The target is a UspA domain-containing protein from Coriobacteriaceae, possibly one domain of a longer chain: MLFKNVLVPYDESEHAAAALHLTIDLVGDDPEATIRVVTVVSNDIMPPSALSAAVAFDTSPVSYENYEALLSHIAERSDRELHDDVAGLLGKDMQVIHAKLVIETRLAGSPVEGITNYAMDHRCDLIVMGRRGLGALRGMLGSVSYGVLRSADIPVLTVK

The starting design is a 63-residue minibinder: MSDKEEELELGKKFLISLIENNKKISLEEAEEIAKSFLKLIGMPDFSSFLEEVREIKKKINSQ

The site has two main parts. One is a target helix presenting Asn66, Tyr67, Leu70, His73, Ile74 and Arg77. The other is a stretch of loops and short helix running from Ile45, Met46 and Pro47 through Ala50 to Ser60. The binder lays its first helix mostly along the former and its second mostly against the latter. Every structure and binding outcome here is computed, not measured.

We begin with K13L/E29D/S36N, and predicted affinity is higher. In the binder's first helix, Leu13 gives up the backbone hydrogen bond that Lys13 made to the target's Asn66. In the second, Glu29 only rested against target Ala50, whereas the shorter Asp29 also meets Pro47 and hydrogen-bonds to Ser49 and the Ala50 backbone. Binder Asn36 keeps serine's contact with target Ile45 and adds a bond to its backbone. These new bonds plausibly help, though we cannot divide the credit. All three changes go into what becomes the current lead.

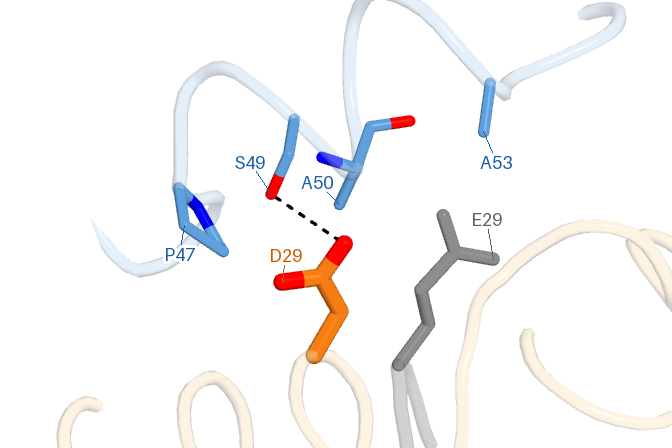
E29D beside target Pro47, Ser49, Ala50 and Ala53, with the old side chain gray, the new one orange and target residues blue. These views use one predicted model apiece and draw its polar contacts as dashes; the text follows the consensus of the predictions, so the two can differ.

Next comes E6I, which also raises predicted affinity. Glu6, early in the binder's first helix, both touched the target's His73 and hydrogen-bonded to it. Isoleucine keeps only the packing. Perhaps a nonpolar partner suits the histidine ring better than a carboxylate that must shed water. Ile6 is carried forward.

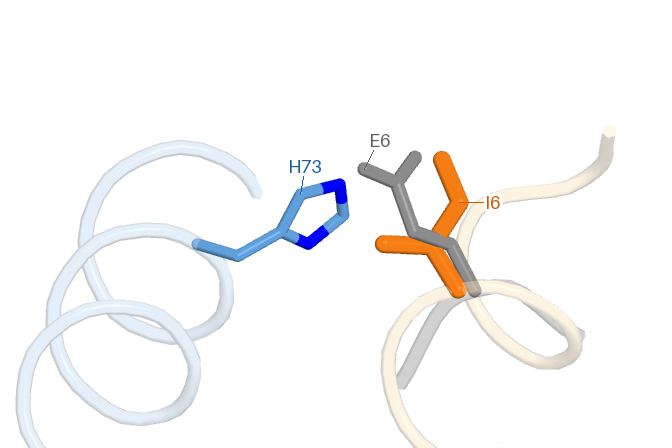
E6I beside target His73.

With F14V/D29P/N36M, predicted affinity is lower. Binder Val14 still touches target Tyr67, and Asn66 too, but offers far less surface than phenylalanine. Pro29 loses the bonds to target Ser49 and Ala50. Met36 lies against target Asp44, Ile45 and Pro47 but cannot bond to the backbone as asparagine did. Any of these losses could be responsible, and the current lead stands.

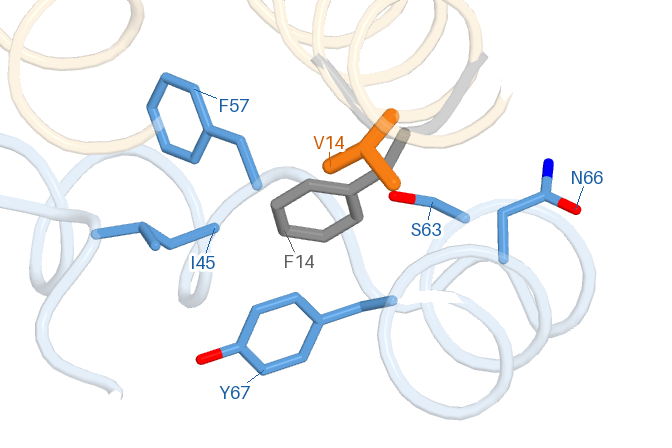
F14V among target Ile45, Phe57, Ser63, Asn66 and Tyr67.

The single change I41A lowers predicted affinity too. Ile41, in the binder's second helix, packed against the target's Ile74. Alanine loses that contact, and a backbone hydrogen bond to target Arg77 does not make up for it. The position seems to need nonpolar bulk, so isoleucine stays.

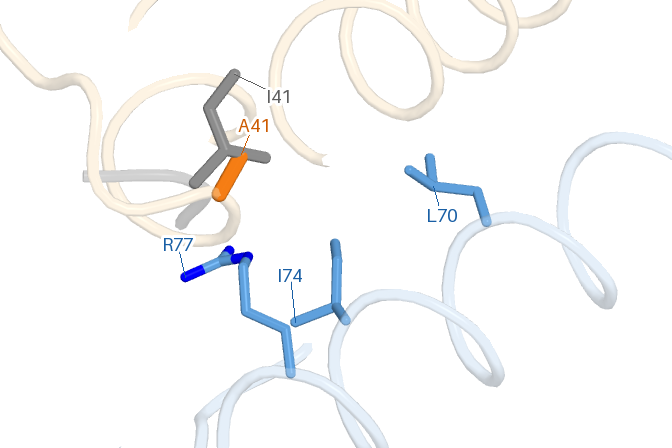
I41A near target Leu70, Ile74 and Arg77.

For E7H/F14L/E32R, predicted affinity is far lower, and no reliable binding arrangement emerges. We can only say what was removed. Binder Glu7 lay along target Leu70 and Ile74, hydrogen-bonded to His73 and formed a salt bridge with Arg77. Binder Phe14 touched target Tyr67, and binder Glu32 touched target Pro47. Losing the salt bridge is one suspect, but this variant isolates nothing, and we discard it.

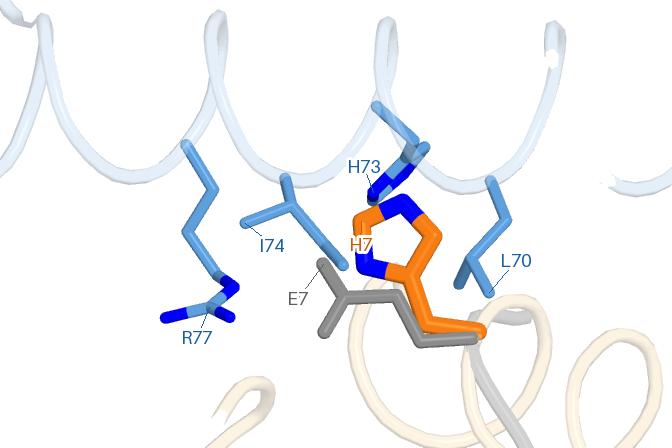
E7H laid onto the earlier design's pose, with target Leu70, His73, Ile74 and Arg77.

D3T/L40E likewise gives much lower predicted affinity and a complex too uncertain to interpret. Binder Asp3 had a salt bridge to target Arg80, which threonine cannot make. Binder Leu40 sat against target Ile45 and Ile74, poor neighbours for a charged glutamate. Either change could be costly, and neither is kept.

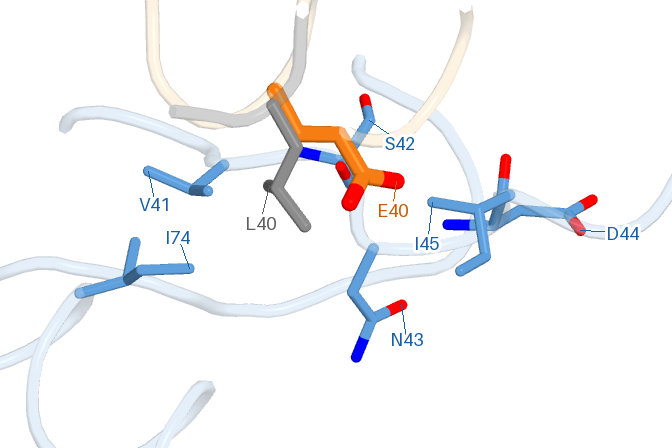
L40E laid onto the earlier design's pose, near target Asn43, Asp44, Ile45 and Ile74.

Now take N21E, for which predicted affinity is higher. At the end of the binder's first helix, Asn21 in the current lead only grazes target Thr59. The longer glutamate reaches target Val62 and Ser63, hydrogen-bonding to both backbones and to the serine side chain. A carboxylate is a good acceptor for backbone amides and hydroxyls, which may explain the gain. This variant becomes the current lead.

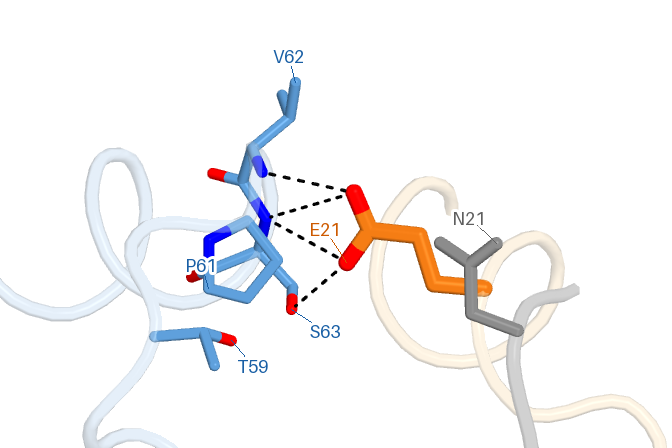
N21E with target Thr59, Pro61, Val62 and Ser63.

Predicted affinity is lower for F14W/N22W. In the current lead, binder Phe14 nestles among target Ile45, Phe57, Ser63, Asn66 and Tyr67. Tryptophan gains Met46 but loses Phe57 and Ser63. In the binder's loop, Trp22 spreads over target Ala50, Ala53, Ala54 and Phe57, but gives up asparagine's bond to the Val55 backbone. The added bulk brings no benefit as a pair, and we keep the original residues.

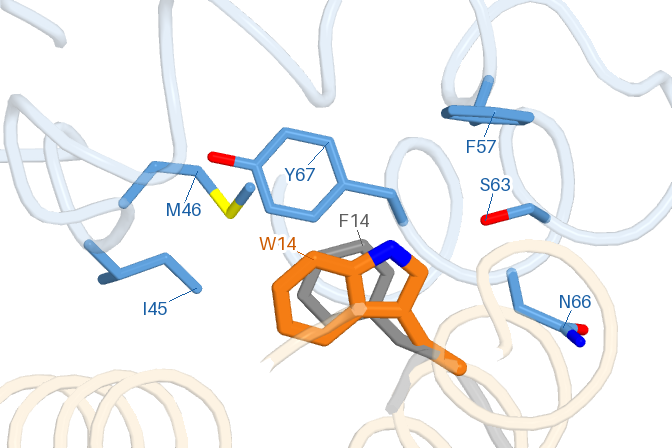
F14W among target Ile45, Met46, Phe57, Ser63, Asn66 and Tyr67.

F14E on its own sends predicted affinity far lower, leaving no trustworthy model of the complex. The binder's phenyl ring lay among target side chains that include Ile45, Phe57 and Tyr67. Glutamate probably fails twice over, removing that packing and putting a charge in largely nonpolar surroundings. Phe14 remains.

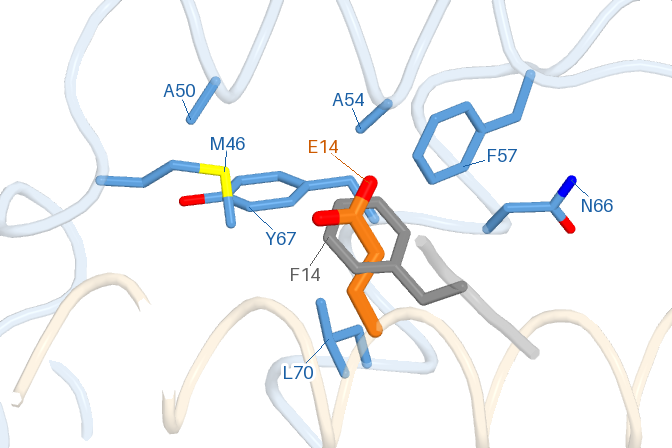
F14E with target Met46, Phe57, Asn66, Tyr67 and Leu70.

The pair L18T/K24Y has lower predicted affinity. Leu18, in the binder's first helix, packed against target Met46 and Ser63, whereas threonine only hydrogen-bonds to Ser63. In the binder's loop, Tyr24 reaches target Phe57, where lysine had merely brushed Ala53. Meanwhile binder Glu21 loses its bonds to target Ser63. The new contacts apparently fail to repay the lost ones, so the current lead is unchanged.

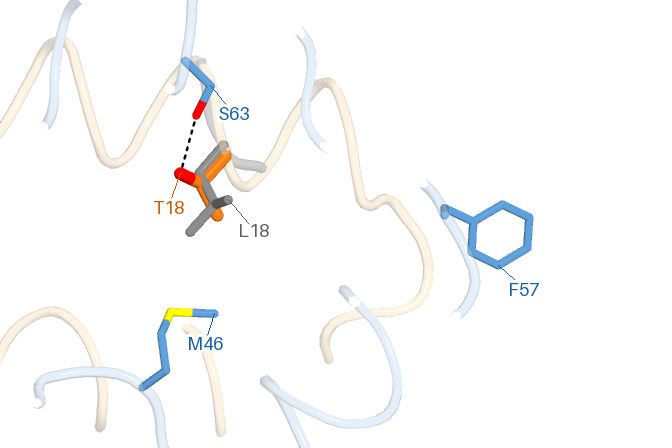
L18T near target Met46, Phe57 and Ser63.

With N22M, predicted affinity is far lower. Methionine in the binder's loop touches target Ala53 and Ala54 but, like tryptophan earlier, lacks the bond to the Val55 backbone. Binder Glu21 and Asp29 each lose a bond to the target's backbone as well. Asparagine may help set the loop's shape, though the contacts do not explain why this drop exceeds that of the tryptophan pair. We retain Asn22.

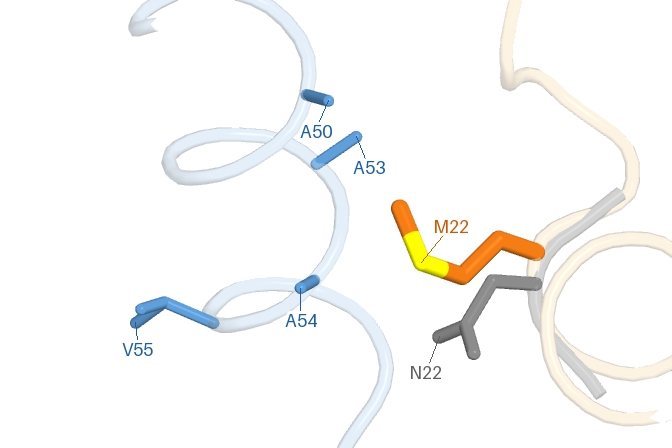
N22M beside target Ala50, Ala53, Ala54 and Val55.

We turn to F37L/L40M, in the binder's second helix, and predicted affinity is higher. Phe37 touched the target's Leu70, while Leu37 touches Ile45 instead. Binder Leu40 met only target Ile45 and Ile74, but Met40 extends to Ser42, Asn43, Leu70 and Leu71 as well. Binder Ile41 now reaches target Leu70 and bonds through its backbone to Arg77. A flexible methionine, with a smaller neighbour, may fill this nonpolar hollow more fully. Both changes enter the current lead, with the credit shared.

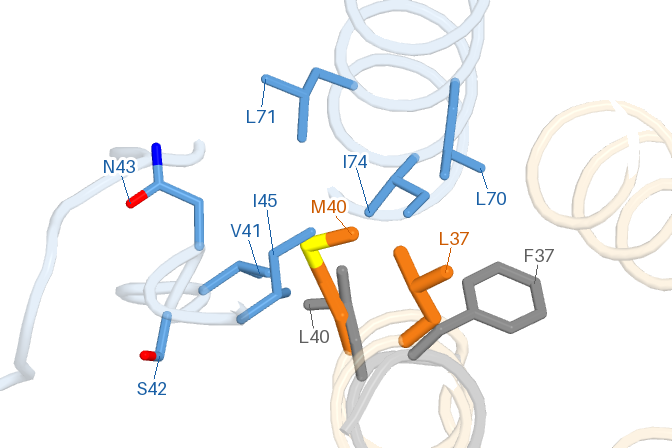
L40M and F37L with target Ser42, Asn43, Ile45, Leu70, Leu71 and Ile74.

F14T makes predicted affinity much lower. Binder Phe14 now packs against target Ile45 and Tyr67, whereas threonine scarcely reaches Asn66, Tyr67 or Leu70. Binder Glu7 also loses its bond to target His73. The similarly sized valine did less harm in an earlier combination, so polarity may add to the cost of lost bulk. We stay with phenylalanine.

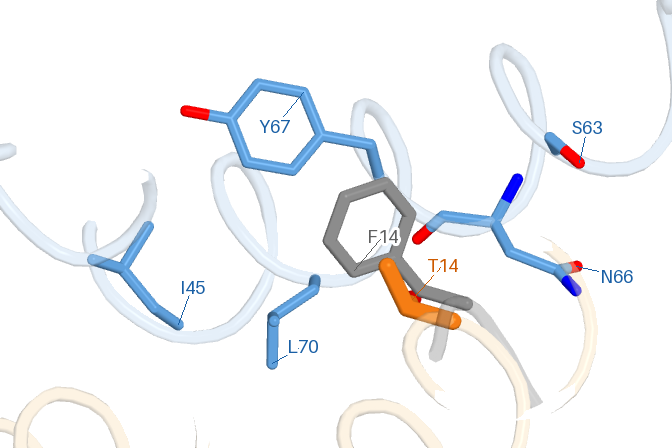
F14T among target Ile45, Ser63, Asn66, Tyr67 and Leu70.

G11A leaves predicted affinity about the same. In the binder's first helix, glycine and alanine alike only skim the target's Leu70. The extra methyl group seems to be tolerated without adding useful packing, and the current lead keeps glycine.

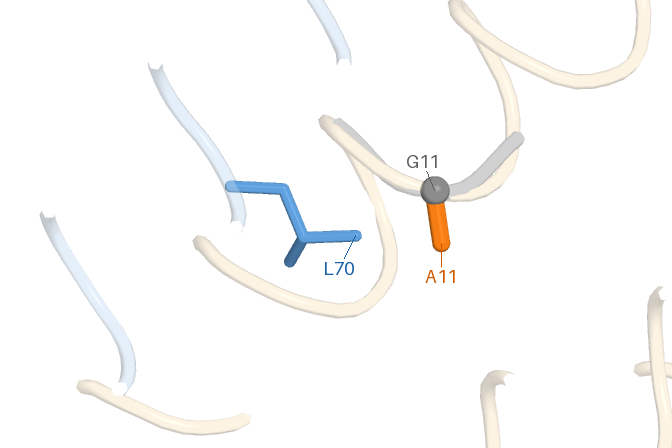
G11A beside target Leu70.

Predicted affinity is also essentially unchanged with E21D. In the current lead, binder Glu21 has shifted to bond with target Ser60. The shorter aspartate instead touches and hydrogen-bonds to target Tyr64. Either acid apparently finds a donor here, suggesting that the carboxylate matters more than its exact partner. Glu21 stays.

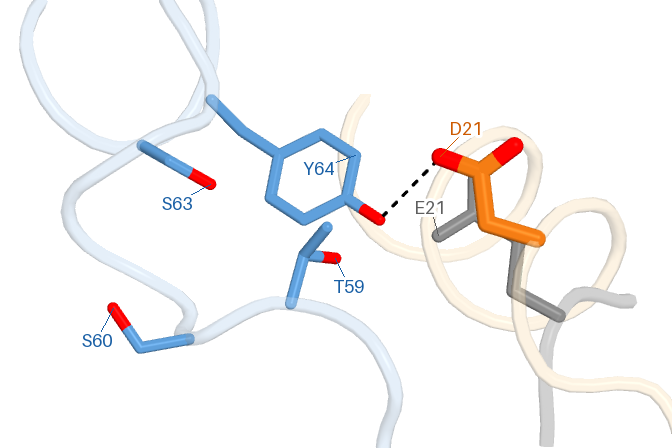
E21D with target Thr59, Ser60, Ser63 and Tyr64.

For M40H, predicted affinity is lower. Binder His40 hydrogen-bonds to target Asp44 and the Ser42 backbone, makes a backbone bond to Arg77 and still touches Ile45. It abandons methionine's packing with target Leu70, Leu71 and Ile74, however. Those nonpolar contacts seem to be worth more than the new bonds, so we keep Met40.

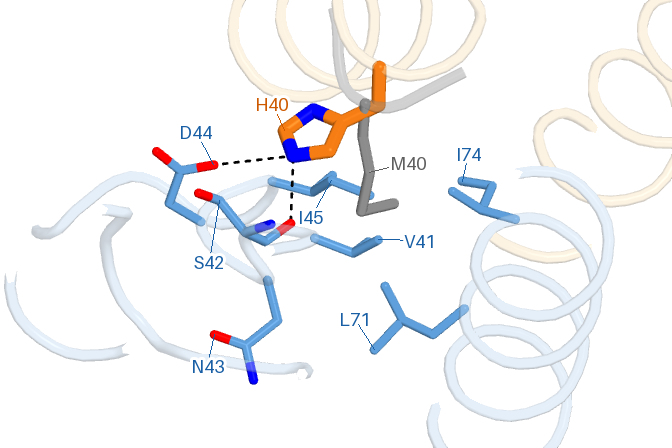
M40H near target Ser42, Asp44, Ile45, Leu71 and Ile74.

M40Y takes predicted affinity far lower. The binder's tyrosine bonds to target Asp44 and lies against it and Ile45, again leaving Leu70, Leu71 and Ile74. As with histidine, binder Phe14 loses touch with target Ile45. A rigid ring probably cannot follow methionine's path into the hollow, and a larger one may fit worse still. The current lead holds.

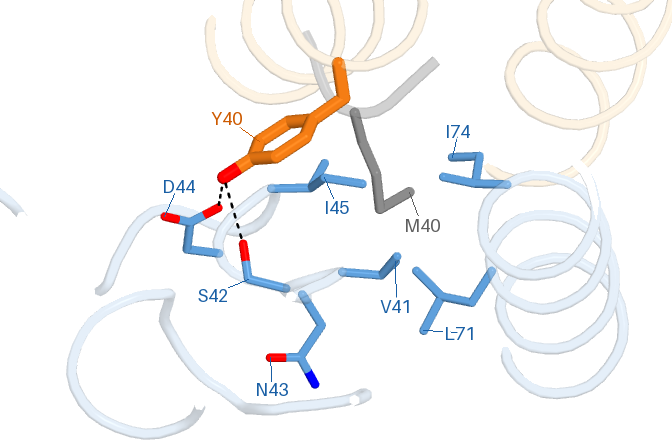
M40Y near target Asn43, Asp44, Ile45, Leu71 and Ile74.

With E7M, predicted affinity is lower. Binder Met7 packs against the same target residues as glutamate did, Leu70, His73, Ile74 and Arg77, but loses the His73 hydrogen bond and the Arg77 salt bridge. Nearby, binder Asp3 stops packing against those two residues. Since the packing at position 7 survives, the polar interactions are the likely difference, and Glu7 is retained.

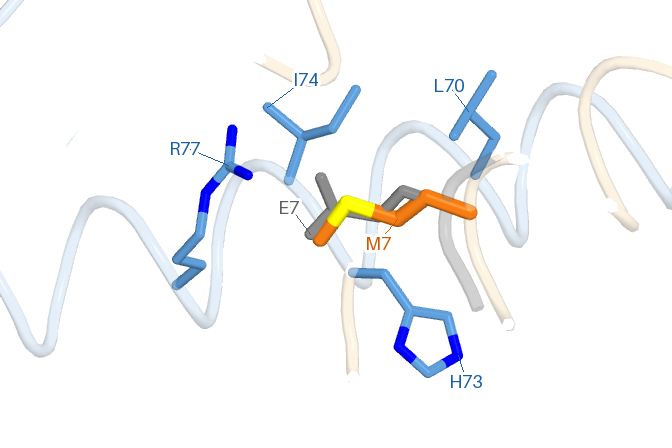
E7M with target Leu70, His73, Ile74 and Arg77.

The best design overall is therefore the one reached with F37L/L40M, carrying E6I/K13L/N21E/E29D/S36N/F37L/L40M in all. Its predicted affinity is far higher than that of the start, and its interface is modelled with confidence.

Here is its sequence: MSDKEIELELGKLFLISLIEENKKISLEDAEEIAKNLLKMIGMPDFSSFLEEVREIKKKINSQ

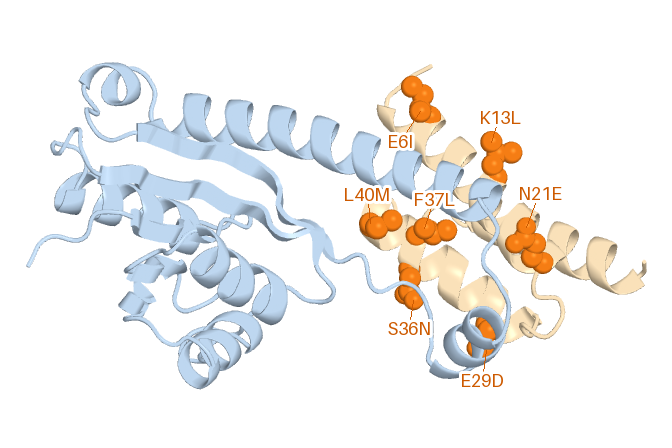
The whole final complex, with the target pale blue, the binder pale orange and side chains that differ from the start as orange spheres.

So what does this target want? The predictions favor a nonpolar centre. Binder position 14 does best with phenylalanine against target Ile45 and Tyr67. Position 40 does best with a flexible methionine reaching target Ile45, Leu70, Leu71 and Ile74, tested alongside leucine at 37. Position 41 wants the bulk of isoleucine, and position 6 prefers isoleucine to glutamate against target His73.

Around that centre, the predictions favor well-placed polar groups on the binder: glutamate at 7 for target His73 and Arg77, either acid at 21 for the target's Ser60 to Tyr64 stretch, and asparagine at 22 in the loop. Asp29 and Asn36, bonding to the target's backbone, and Asp3, paired with target Arg80, belong to the favored design too, though none was tested alone.

The predictions argue against small or charged side chains at binder position 14, polar rings at 40, trimming 41 to alanine, and replacing Glu7 or Asn22 with nonpolar residues. They also caution against trading the central packing for extra hydrogen bonds.